# A minibinder for a DUF1844 domain-containing protein

The starting design is a 69-residue minibinder that lays its first and third helices against a largely helical face of its target, a DUF1844 domain-containing protein.

Target sequence: MMDQENQKKVDENWKNQVNKEKKESVDSNDVYHQPTFSIFLSSLGMQAMIAMGKLENPLTKKSETNFEQARFLIDTLGVIEQKTRNNLNPEEKTLLEEYLYNLRMMYIELKKSTND

Starting binder: QLFFFLFDRKWLRLIILFDEEMKSVRKADEEEFDEVLEKFKELFEDHPLGDSILGVIEEMYKFRKKRKQ

Folding the sequences together gives this model.
């Protein structure tokens, strides 16, 4: 009971702080992008593509292939799919399925081309 | 290093842009895909990753065609 009231206070203070920041950003013409599930998936997908050498690493400015890291990122998206089952709208579900399909296909084709 | 890119401002903007354009790719039919591809070319024209992103987009489109056969 008291722990729930403290959690509610934190939640309300957070909402108040966020609303304050939104009002300030409107006046500054600054663009804040709300995080979405699709943006989160895209960040992991792009990191997997960097690990597969499909995209240049923005820190090193090099394209390097790390199959272990790529596999881990793709498997992380697989864990996300398992944990989000029956909790995604149709658009989100389709997006996650497409990322997994595309990234797995990229990995398989890349593995075949580098194993011989 | 795995999640470092989420908090780099230039990288975050690239992720957001990529996410927006991938929605267009997913919805595009064959005729619309040429327009989507031209839009990608314009958005990433002078970007260091432009050619690589374009290549990824084309690869994903090829995989879509295989899936629908």
């Amino acid at each position: 009971m008291m722990d729930q009231e403290n959690q509610k206070k934190v939640d309300e203070n957070w909402k108040n702080q966020v609303n304050k920041e939104k009002k300030e950003s409107v006046d500054s013409n600054d663009v804040y992008h709300q995080p979405t599930f699709s943006i989160f998936l895209s960040s992991l997908g792009m990191q997997a593509m960097i690990a597969m050498g499909k995209l240049e690493n923005p820190l090193t400015k090099k394209s390097e292939t790390n199959f272990e890291q790529a596999r881990f990122l793709i498997d992380t998206l697989g864990v996300i799919e398992q944990k989000t089952r029956n909790n995604l709208n149709p658009e989100e579900k389709t997006l996650l399925e497409e990322y997994l399909y595309n990234l797995r296909m990229m990995y398989i084709e890349l593995k075949k081309s580098t194993n011989d | 290093q795995l999640f470092f890119f989420l908090f780099d401002r230039k990288w975050l903007r690239l992720i957001i842009l990529f996410d927006e354009e991938m929605k267009s790719v997913r919805k595009a039919d064959e005729e619309e895909f040429d327009e989507v591809l031209e839009k990608f070319k314009e958005l990433f024209e002078d970007h260091p990753l432009g050619d690589s992103i374009l290549g990824v987009i084309e690869e994903m489109y090829k995989f879509r065609k295989k899936r629908k056969q």

Binder helix 1 sets Trp11, Ile15 and Phe18 around target Met46, while its Arg26 reaches target Glu91. Helix 3 places Met60 and Phe63 against target Asn102 and Met106, and the binder's N-terminal loop lies by target Gln47.

Every structure and binding outcome here is computed, and none is measured. Each trial mutates the incumbent, meaning the best design so far.

## The N-terminal loop and the two contact helices

Trial 1. Does F5L+S52E show enhanced affinity over the starting design?

Prediction: No, computed affinity is comparable. In the loop, Leu5 keeps the phenylalanine's contacts with target Gln47 and Pro58 but loses Ile50. On helix 3, Glu52 still meets target Leu55 and adds a hydrogen bond to the Glu56 backbone. The changes may offset each other, or both may matter little. Neither is kept.

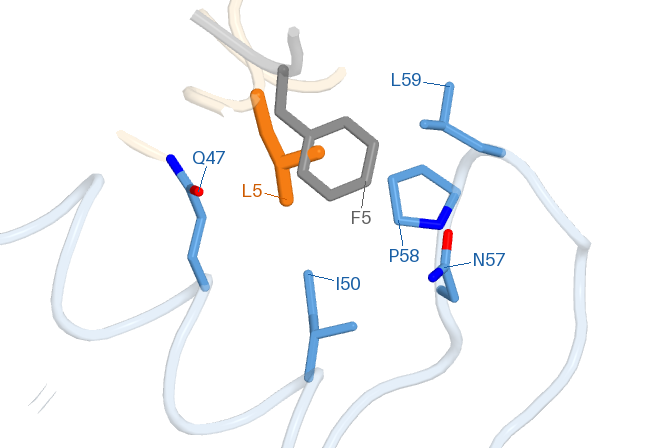
F5L, with the old side chain in gray, the new one in orange, and target residues including Gln47, Ile50 and Pro58 in blue. These views use one predicted model apiece and draw its polar contacts as dashes; the discussion ignores those that don't recur across predictions.

Trial 2. What is the binding outcome of M22Y+R67E?

Prediction: A reduction in modelled binding. On helix 1, Met22 only grazes target Tyr99, whereas Tyr22 lies against Leu95 and Tyr99 and hydrogen-bonds to Asn102. Glu67 retains the arginine's contact with target Tyr101, but binder Phe18 loses target Met49. Tyrosine's bulk may disturb nearby packing, or the charge reversal may be costly.

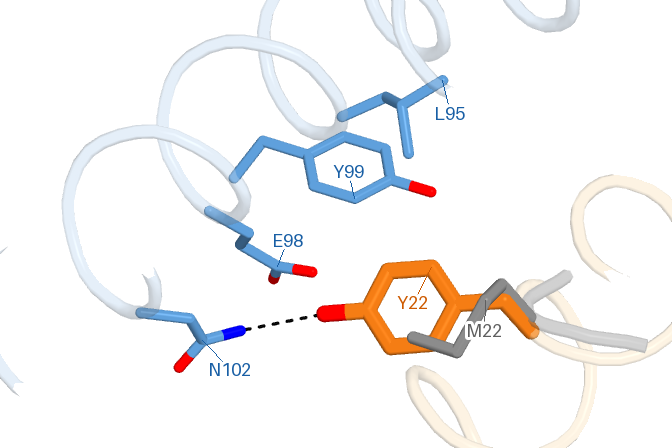
M22Y beside target Leu95, Tyr99 and Asn102.

Trial 3. Is F18Y+M60G bad news for binding?

Prediction: Yes, binding is expected to suffer. Tyr18 meets target Met46, Met49 and Tyr99, as phenylalanine does. Gly60 gives up methionine's packing against target Met49 and Met106 and scarcely reaches Asn102. Glycine can leave a cavity and destabilize a helix, making it a plausible cause, although the new hydroxyl could also contribute.

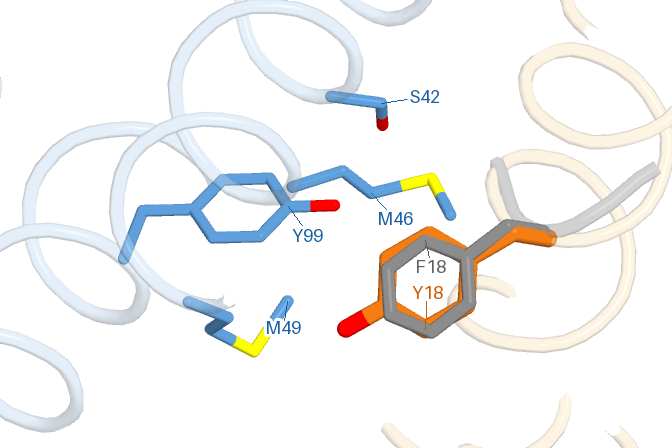
F18Y among target Met46, Met49 and Tyr99.

Trial 4. Does L2N+S52Q show enhanced affinity over the incumbent?

Prediction: Yes, predicted affinity is enhanced, and this becomes the incumbent. Asn2 surrenders leucine's packing against target Phe72 and Leu73 and its backbone hydrogen bond to Gln47. Gln52, longer than serine, keeps target Leu55 and bonds to the Glu56 backbone. That bond may help, but Glu52 makes one too in trial 1 without a net gain, so the contacts do not fully explain the result.

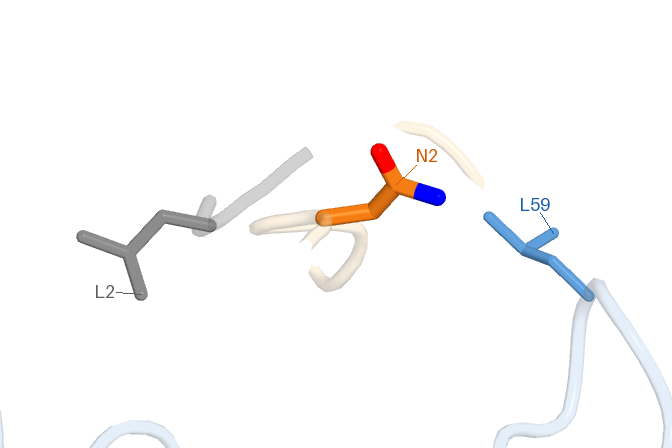
L2N near target Leu59, with the old binder laid onto the new pose.

Trial 5. What is the binding outcome of R9A+M60H?

Prediction: A reduction in computed binding. Ala9 removes a salt bridge from helix 1 to target Asp30. His60 keeps methionine's partners, adds target Tyr99 and hydrogen-bonds to Asn102, while binder Phe63 loses its backbone bond to target Tyr101. The lost bonds, or a polar ring beside target methionines, may outweigh the additions.

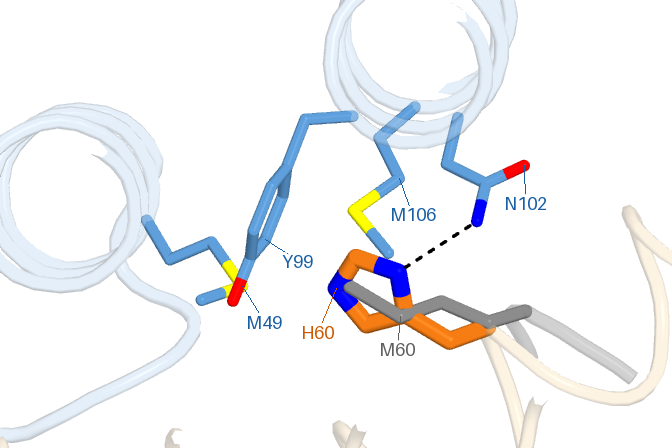
M60H with target Met49, Tyr99, Asn102 and Met106.

## Along helix 1

Trial 6. Is R26A bad news for binding?

Prediction: No, it is good news: predicted binding rises. Arg26 forms a salt bridge with target Glu91 and touches Glu98. Alanine forfeits the bridge but nestles against target Thr94, Leu95 and Glu98. Binder Met22 now packs against target Leu95 and Tyr99, and binder Lys23 bonds to target Ser38. A small, helix-friendly residue probably lets this end of the helix sit closer. The incumbent now carries L2N+R26A+S52Q.

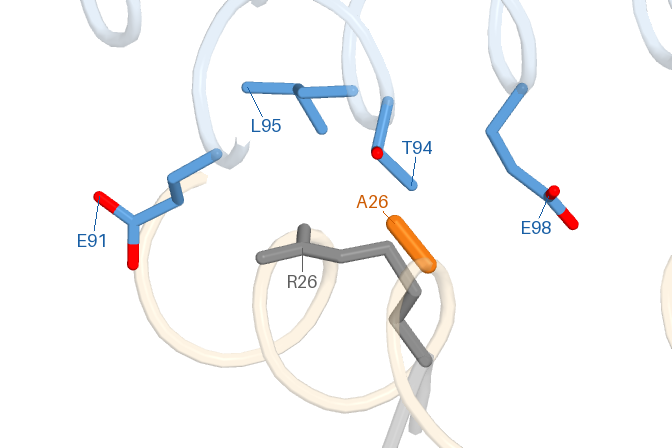
R26A facing target Glu91, Thr94, Leu95 and Glu98.

Trial 7. Does F18L+R64K show enhanced affinity over the incumbent?

Prediction: No, modelled affinity is diminished. Leu18 holds target Met46 but falls short of Met49 and Tyr99. On helix 3, Lys64 fails to preserve arginine's salt bridge with target Glu98. Both mutations look conservative, yet each shortens a side chain's reach, and either could be responsible.

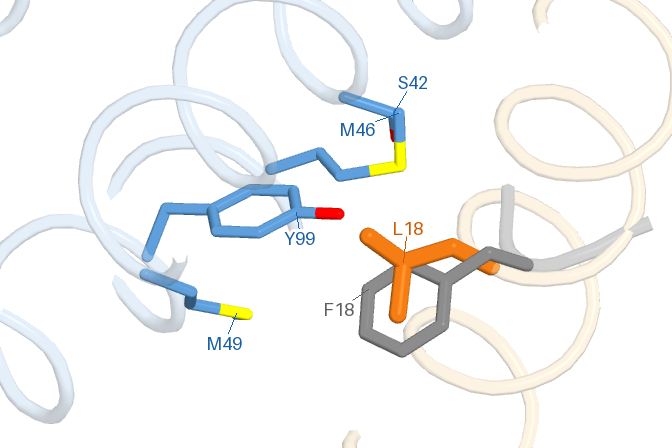
F18L with target Met46, Met49 and Tyr99.

Trial 8. What is the binding outcome of F3M+F18L?

Prediction: A reduction is expected. In the incumbent's loop, Phe3 has no lasting partner, whereas Met3 makes a backbone hydrogen bond to target Gln47. Leu18 again loses target Met49 and Tyr99, and the new loop bond apparently cannot compensate.

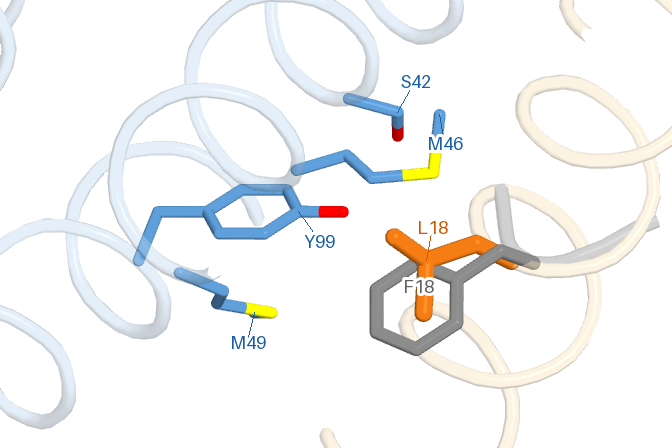
F18L near target Ser42, Met46, Met49 and Tyr99.

Trial 9. Is F18L alone bad news for binding?

Prediction: Yes, computed binding suffers. This isolates the mutation shared by the previous two trials. Leucine retains only target Met46, and binder Ala26 also loses target Thr94 and Leu95. Being hydrophobic seems insufficient here: the broad phenyl ring spans two target helices and may help seat the rest of helix 1.

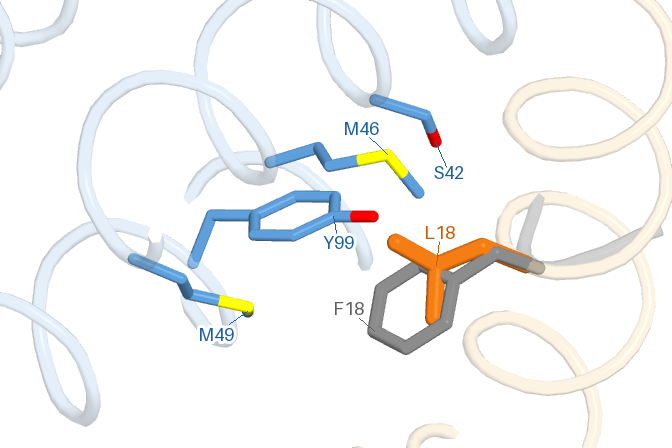
F18L beside target Met46, Met49 and Tyr99.

Trial 10. Does L12Y+V25L show enhanced affinity over the incumbent?

Prediction: No, predicted affinity is comparable, and the incumbent stands. Unlike Leu12, Tyr12 engages the target, resting on His33 and bonding to its backbone. Leu25 loses valine's contact with target Glu98, and binder Ile16 loses target Ile39. These peripheral gains and losses may roughly balance.

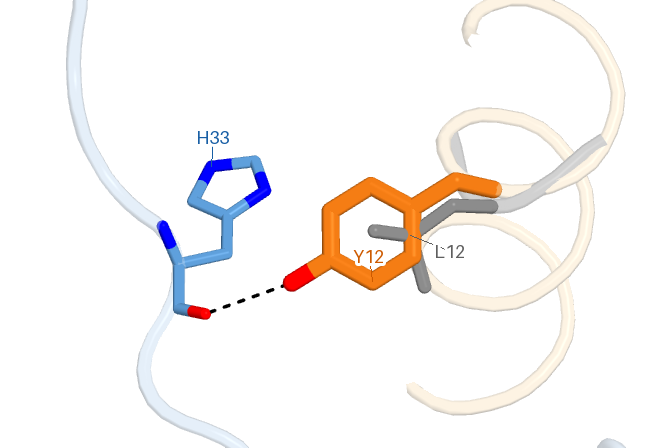
L12Y next to target His33.

Trial 11. What is the binding outcome of W11Y+F18L?

Prediction: A reduction in modelled binding. Early in helix 1, Tyr11 preserves tryptophan's contacts with target Met46, Ile50 and Pro58, while Leu18 again misses Met49 and Tyr99. Since F18L is unfavorable by itself, this pair says little about position 11.

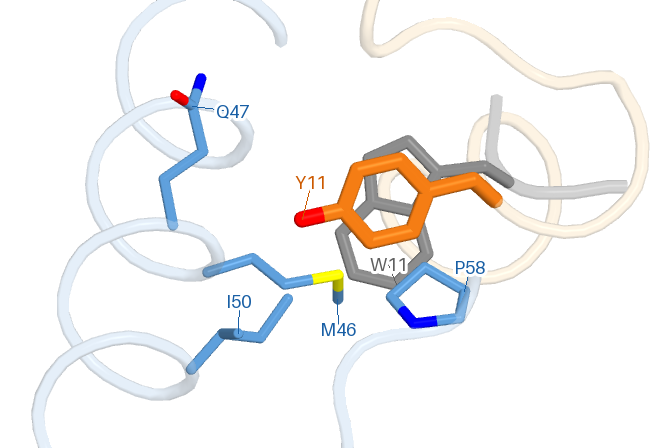
W11Y among target Met46, Ile50 and Pro58.

## Across both helices and the loop

Trial 12. Is W11Y+F63K bad news for binding?

Prediction: Yes, binding is expected to suffer. Tyr11 again keeps tryptophan's partners. Phe63 spreads across target Tyr101, Asn102, Met105, Met106 and Glu109, whereas Lys63 offers just a salt bridge to Glu109. Losing that broad cover is a likely cost, though this trial cannot separate the mutations.

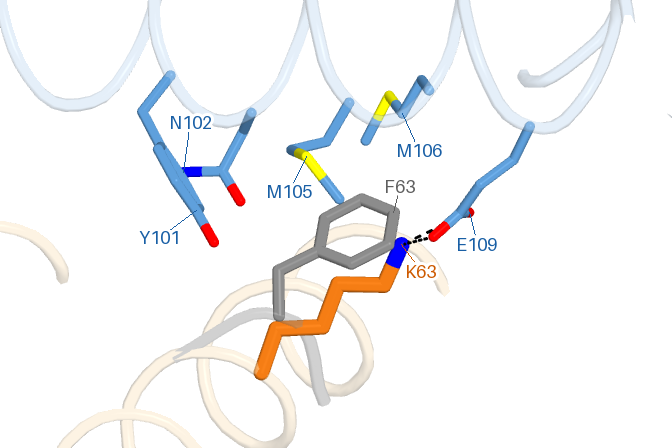
F63K facing target Tyr101, Met105, Met106 and Glu109.

Trial 13. Does D19N+E59I show enhanced affinity over the incumbent?

Prediction: No, computed affinity is comparable, so neither mutation is kept. On helix 1, Asn19 maintains aspartate's hydrogen bonds to target Ser38 and Ser42, suggesting that the charge is dispensable. On helix 3, Ile59 trades a salt bridge with target Lys54 for packing against Lys54 and Met106, and removes a likely repulsion from target Glu109.

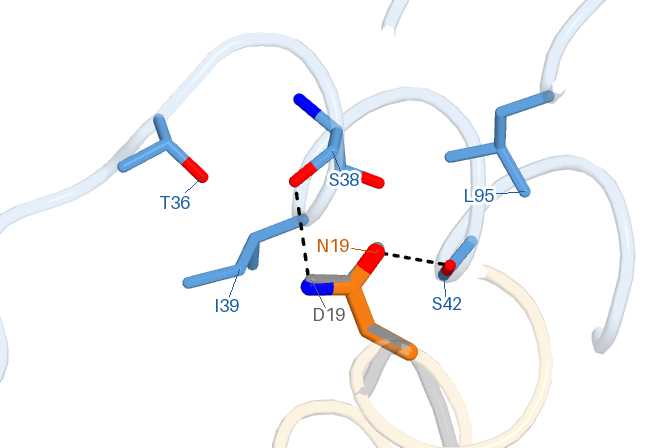
D19N beside target Ser38, Ile39 and Ser42.

Trial 14. What is the binding outcome of F5N+V25E?

Prediction: A large reduction in predicted binding. The loop's Phe5 only brushes target Gln47, Ile50 and Pro58, and Asn5 merely skims target Leu59. Glu25 replaces valine's packing against target Glu98 with a neighboring negative charge, and binder Ala26 loses target Thr94, Leu95 and Glu98. Repulsion plausibly pushes this end of helix 1 away, though F5N may share the blame.

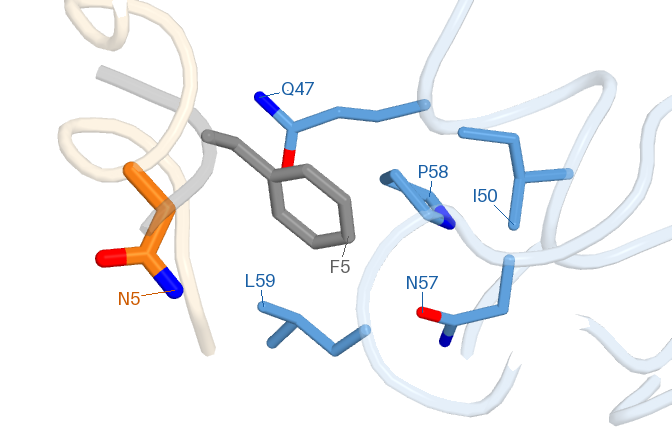
F5N near target Gln47, Ile50, Pro58 and Leu59.

Trial 15. Is F63K alone bad news for binding?

Prediction: Yes, modelled binding suffers greatly. Lys63 touches target Met105 and pairs with Glu109, but loses Tyr101, Asn102 and Met106. A flexible, charged chain seems a poor substitute for a ring on this largely nonpolar patch. The contacts do not explain why the drop exceeds that in trial 12.

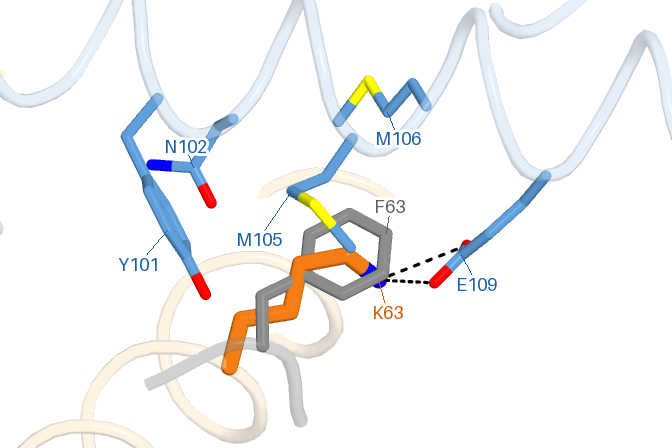
F63K with target Tyr101, Asn102, Met105, Met106 and Glu109.

Trial 16. Does I15A+F18W show enhanced affinity over the incumbent?

Prediction: No, expected affinity is diminished. Ile15 fits against target Ser42, Ser43 and Met46, a surface that alanine hardly reaches. Trp18 keeps target Met46 and Met49 and hydrogen-bonds to Tyr99. A gap at position 15, crowding at position 18, or both could account for the decline.

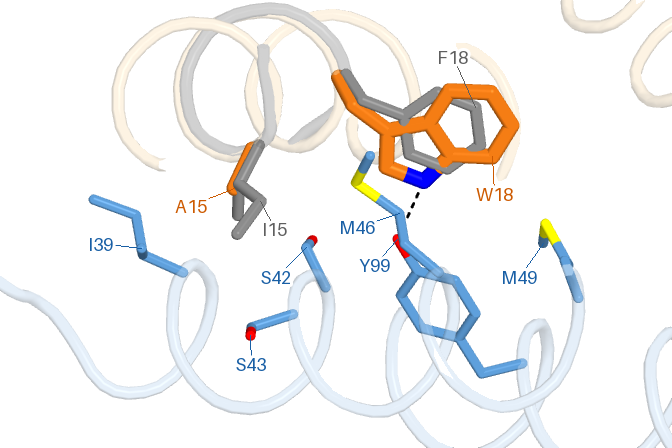
I15A and F18W with target Ser42, Ser43, Met46, Met49 and Tyr99.

Trial 17. What is the binding outcome of W11Y alone?

Prediction: A reduction in computed binding. Here Tyr11 keeps target Ile50 and Pro58 but loses Met46, and binder Gln52 loosens its hold on target Glu56. Tryptophan's larger ring probably fills this site better, although tyrosine does reach Met46 in trials 11 and 12, so that contact is an uncertain explanation.

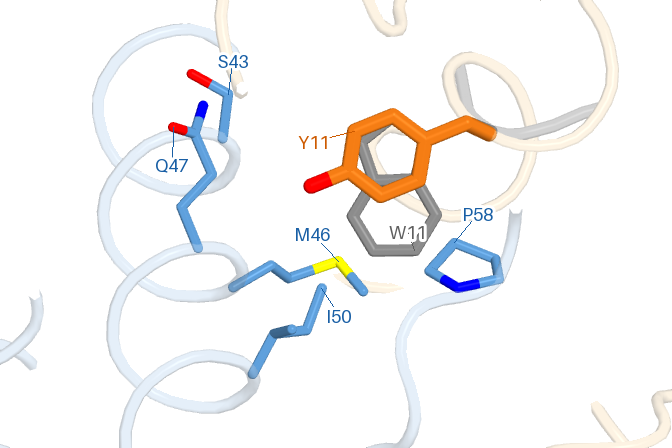
W11Y beside target Met46, Gln47, Ile50 and Pro58.

## The rim of the interface

Trial 18. Is I16Q+Q52Y bad news for binding?

Prediction: Yes, predicted binding falls sharply. On helix 1, Gln16 keeps target His33 but loses isoleucine's nonpolar contact with Ile39. Tyr52 retains the bond to the backbone of target Glu56 and reaches Pro58, but gives up Leu55 and glutamine's other hydrogen bond to Glu56. Contacts also thin around binder positions 22 to 26, suggesting a wider shift that cannot be assigned to either mutation.

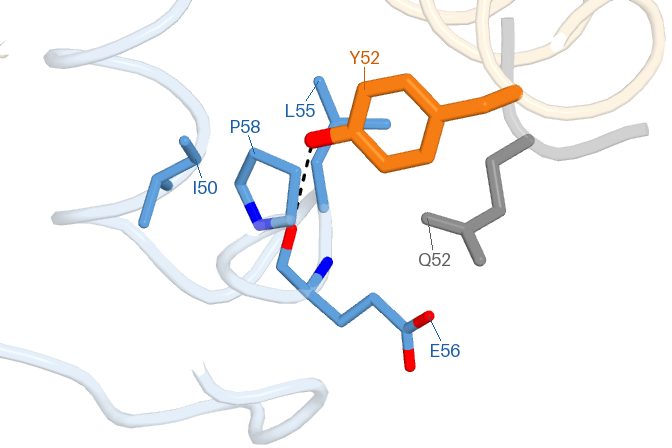
Q52Y near target Leu55, Glu56 and Pro58, with the old binder laid onto the new pose.

Trial 19. Does Q1F+K66Q show enhanced affinity over the incumbent?

Prediction: No, modelled affinity is comparable, and the incumbent stays. At the binder's N-terminus, Phe1 finds target Leu73, where glutamine has no stable partner. On helix 3, Gln66 loses lysine's salt bridge with target Glu109. These edge contacts may be minor, or may cancel.

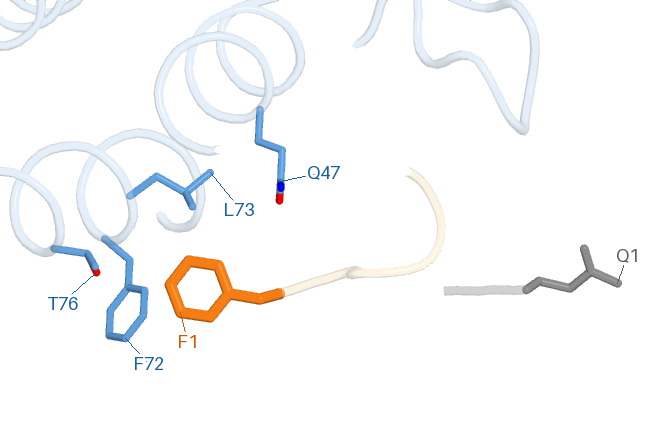
Q1F near target Phe72 and Leu73, with the old binder laid onto the new pose.

## The whole interface

The best design is L2N+R26A+S52Q, from trial 6. It is predicted to bind far better than the starting design, and its interface is modelled with confidence.

Final binder: QNFFFLFDRKWLRLIILFDEEMKSVAKADEEEFDEVLEKFKELFEDHPLGDQILGVIEEMYKFRKKRKQ

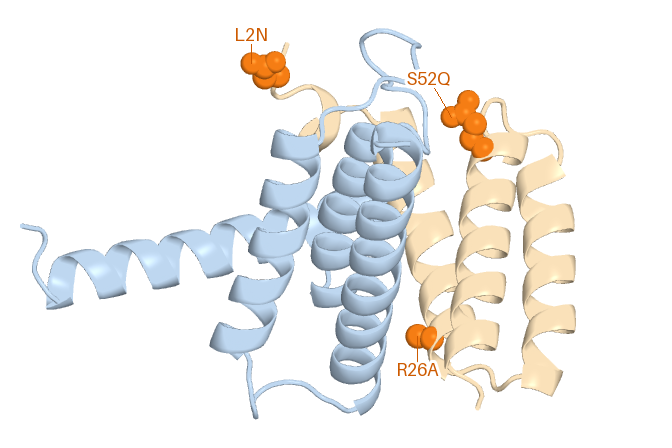
The final complex, with the target in pale blue, the binder in pale orange and the side chains that differ from the start as orange spheres.

The predictions favor a binder with three aromatic anchors: Trp11 against target Met46, Ile50 and Pro58; Phe18 across target Met46, Met49 and Tyr99; and Phe63 over the target patch from Tyr101 to Glu109. They also favor a small residue, Ala26, facing target Thr94, Leu95 and Glu98. Single mutations support each of these choices.

Paired mutations suggest, less firmly, keeping nonpolar Ile15, Ile16 and Met60, a hydrogen-bonding residue at binder position 19 for target Ser38 and Ser42, and Gln52 beside target Glu56, with Asn2 in the binder's loop.

The predictions argue against smaller or charged replacements for the anchors, and probably against an acid at binder position 25, next to target Glu98. A new hydrogen bond or salt bridge seldom appears to repay the loss of close packing at the center of this interface.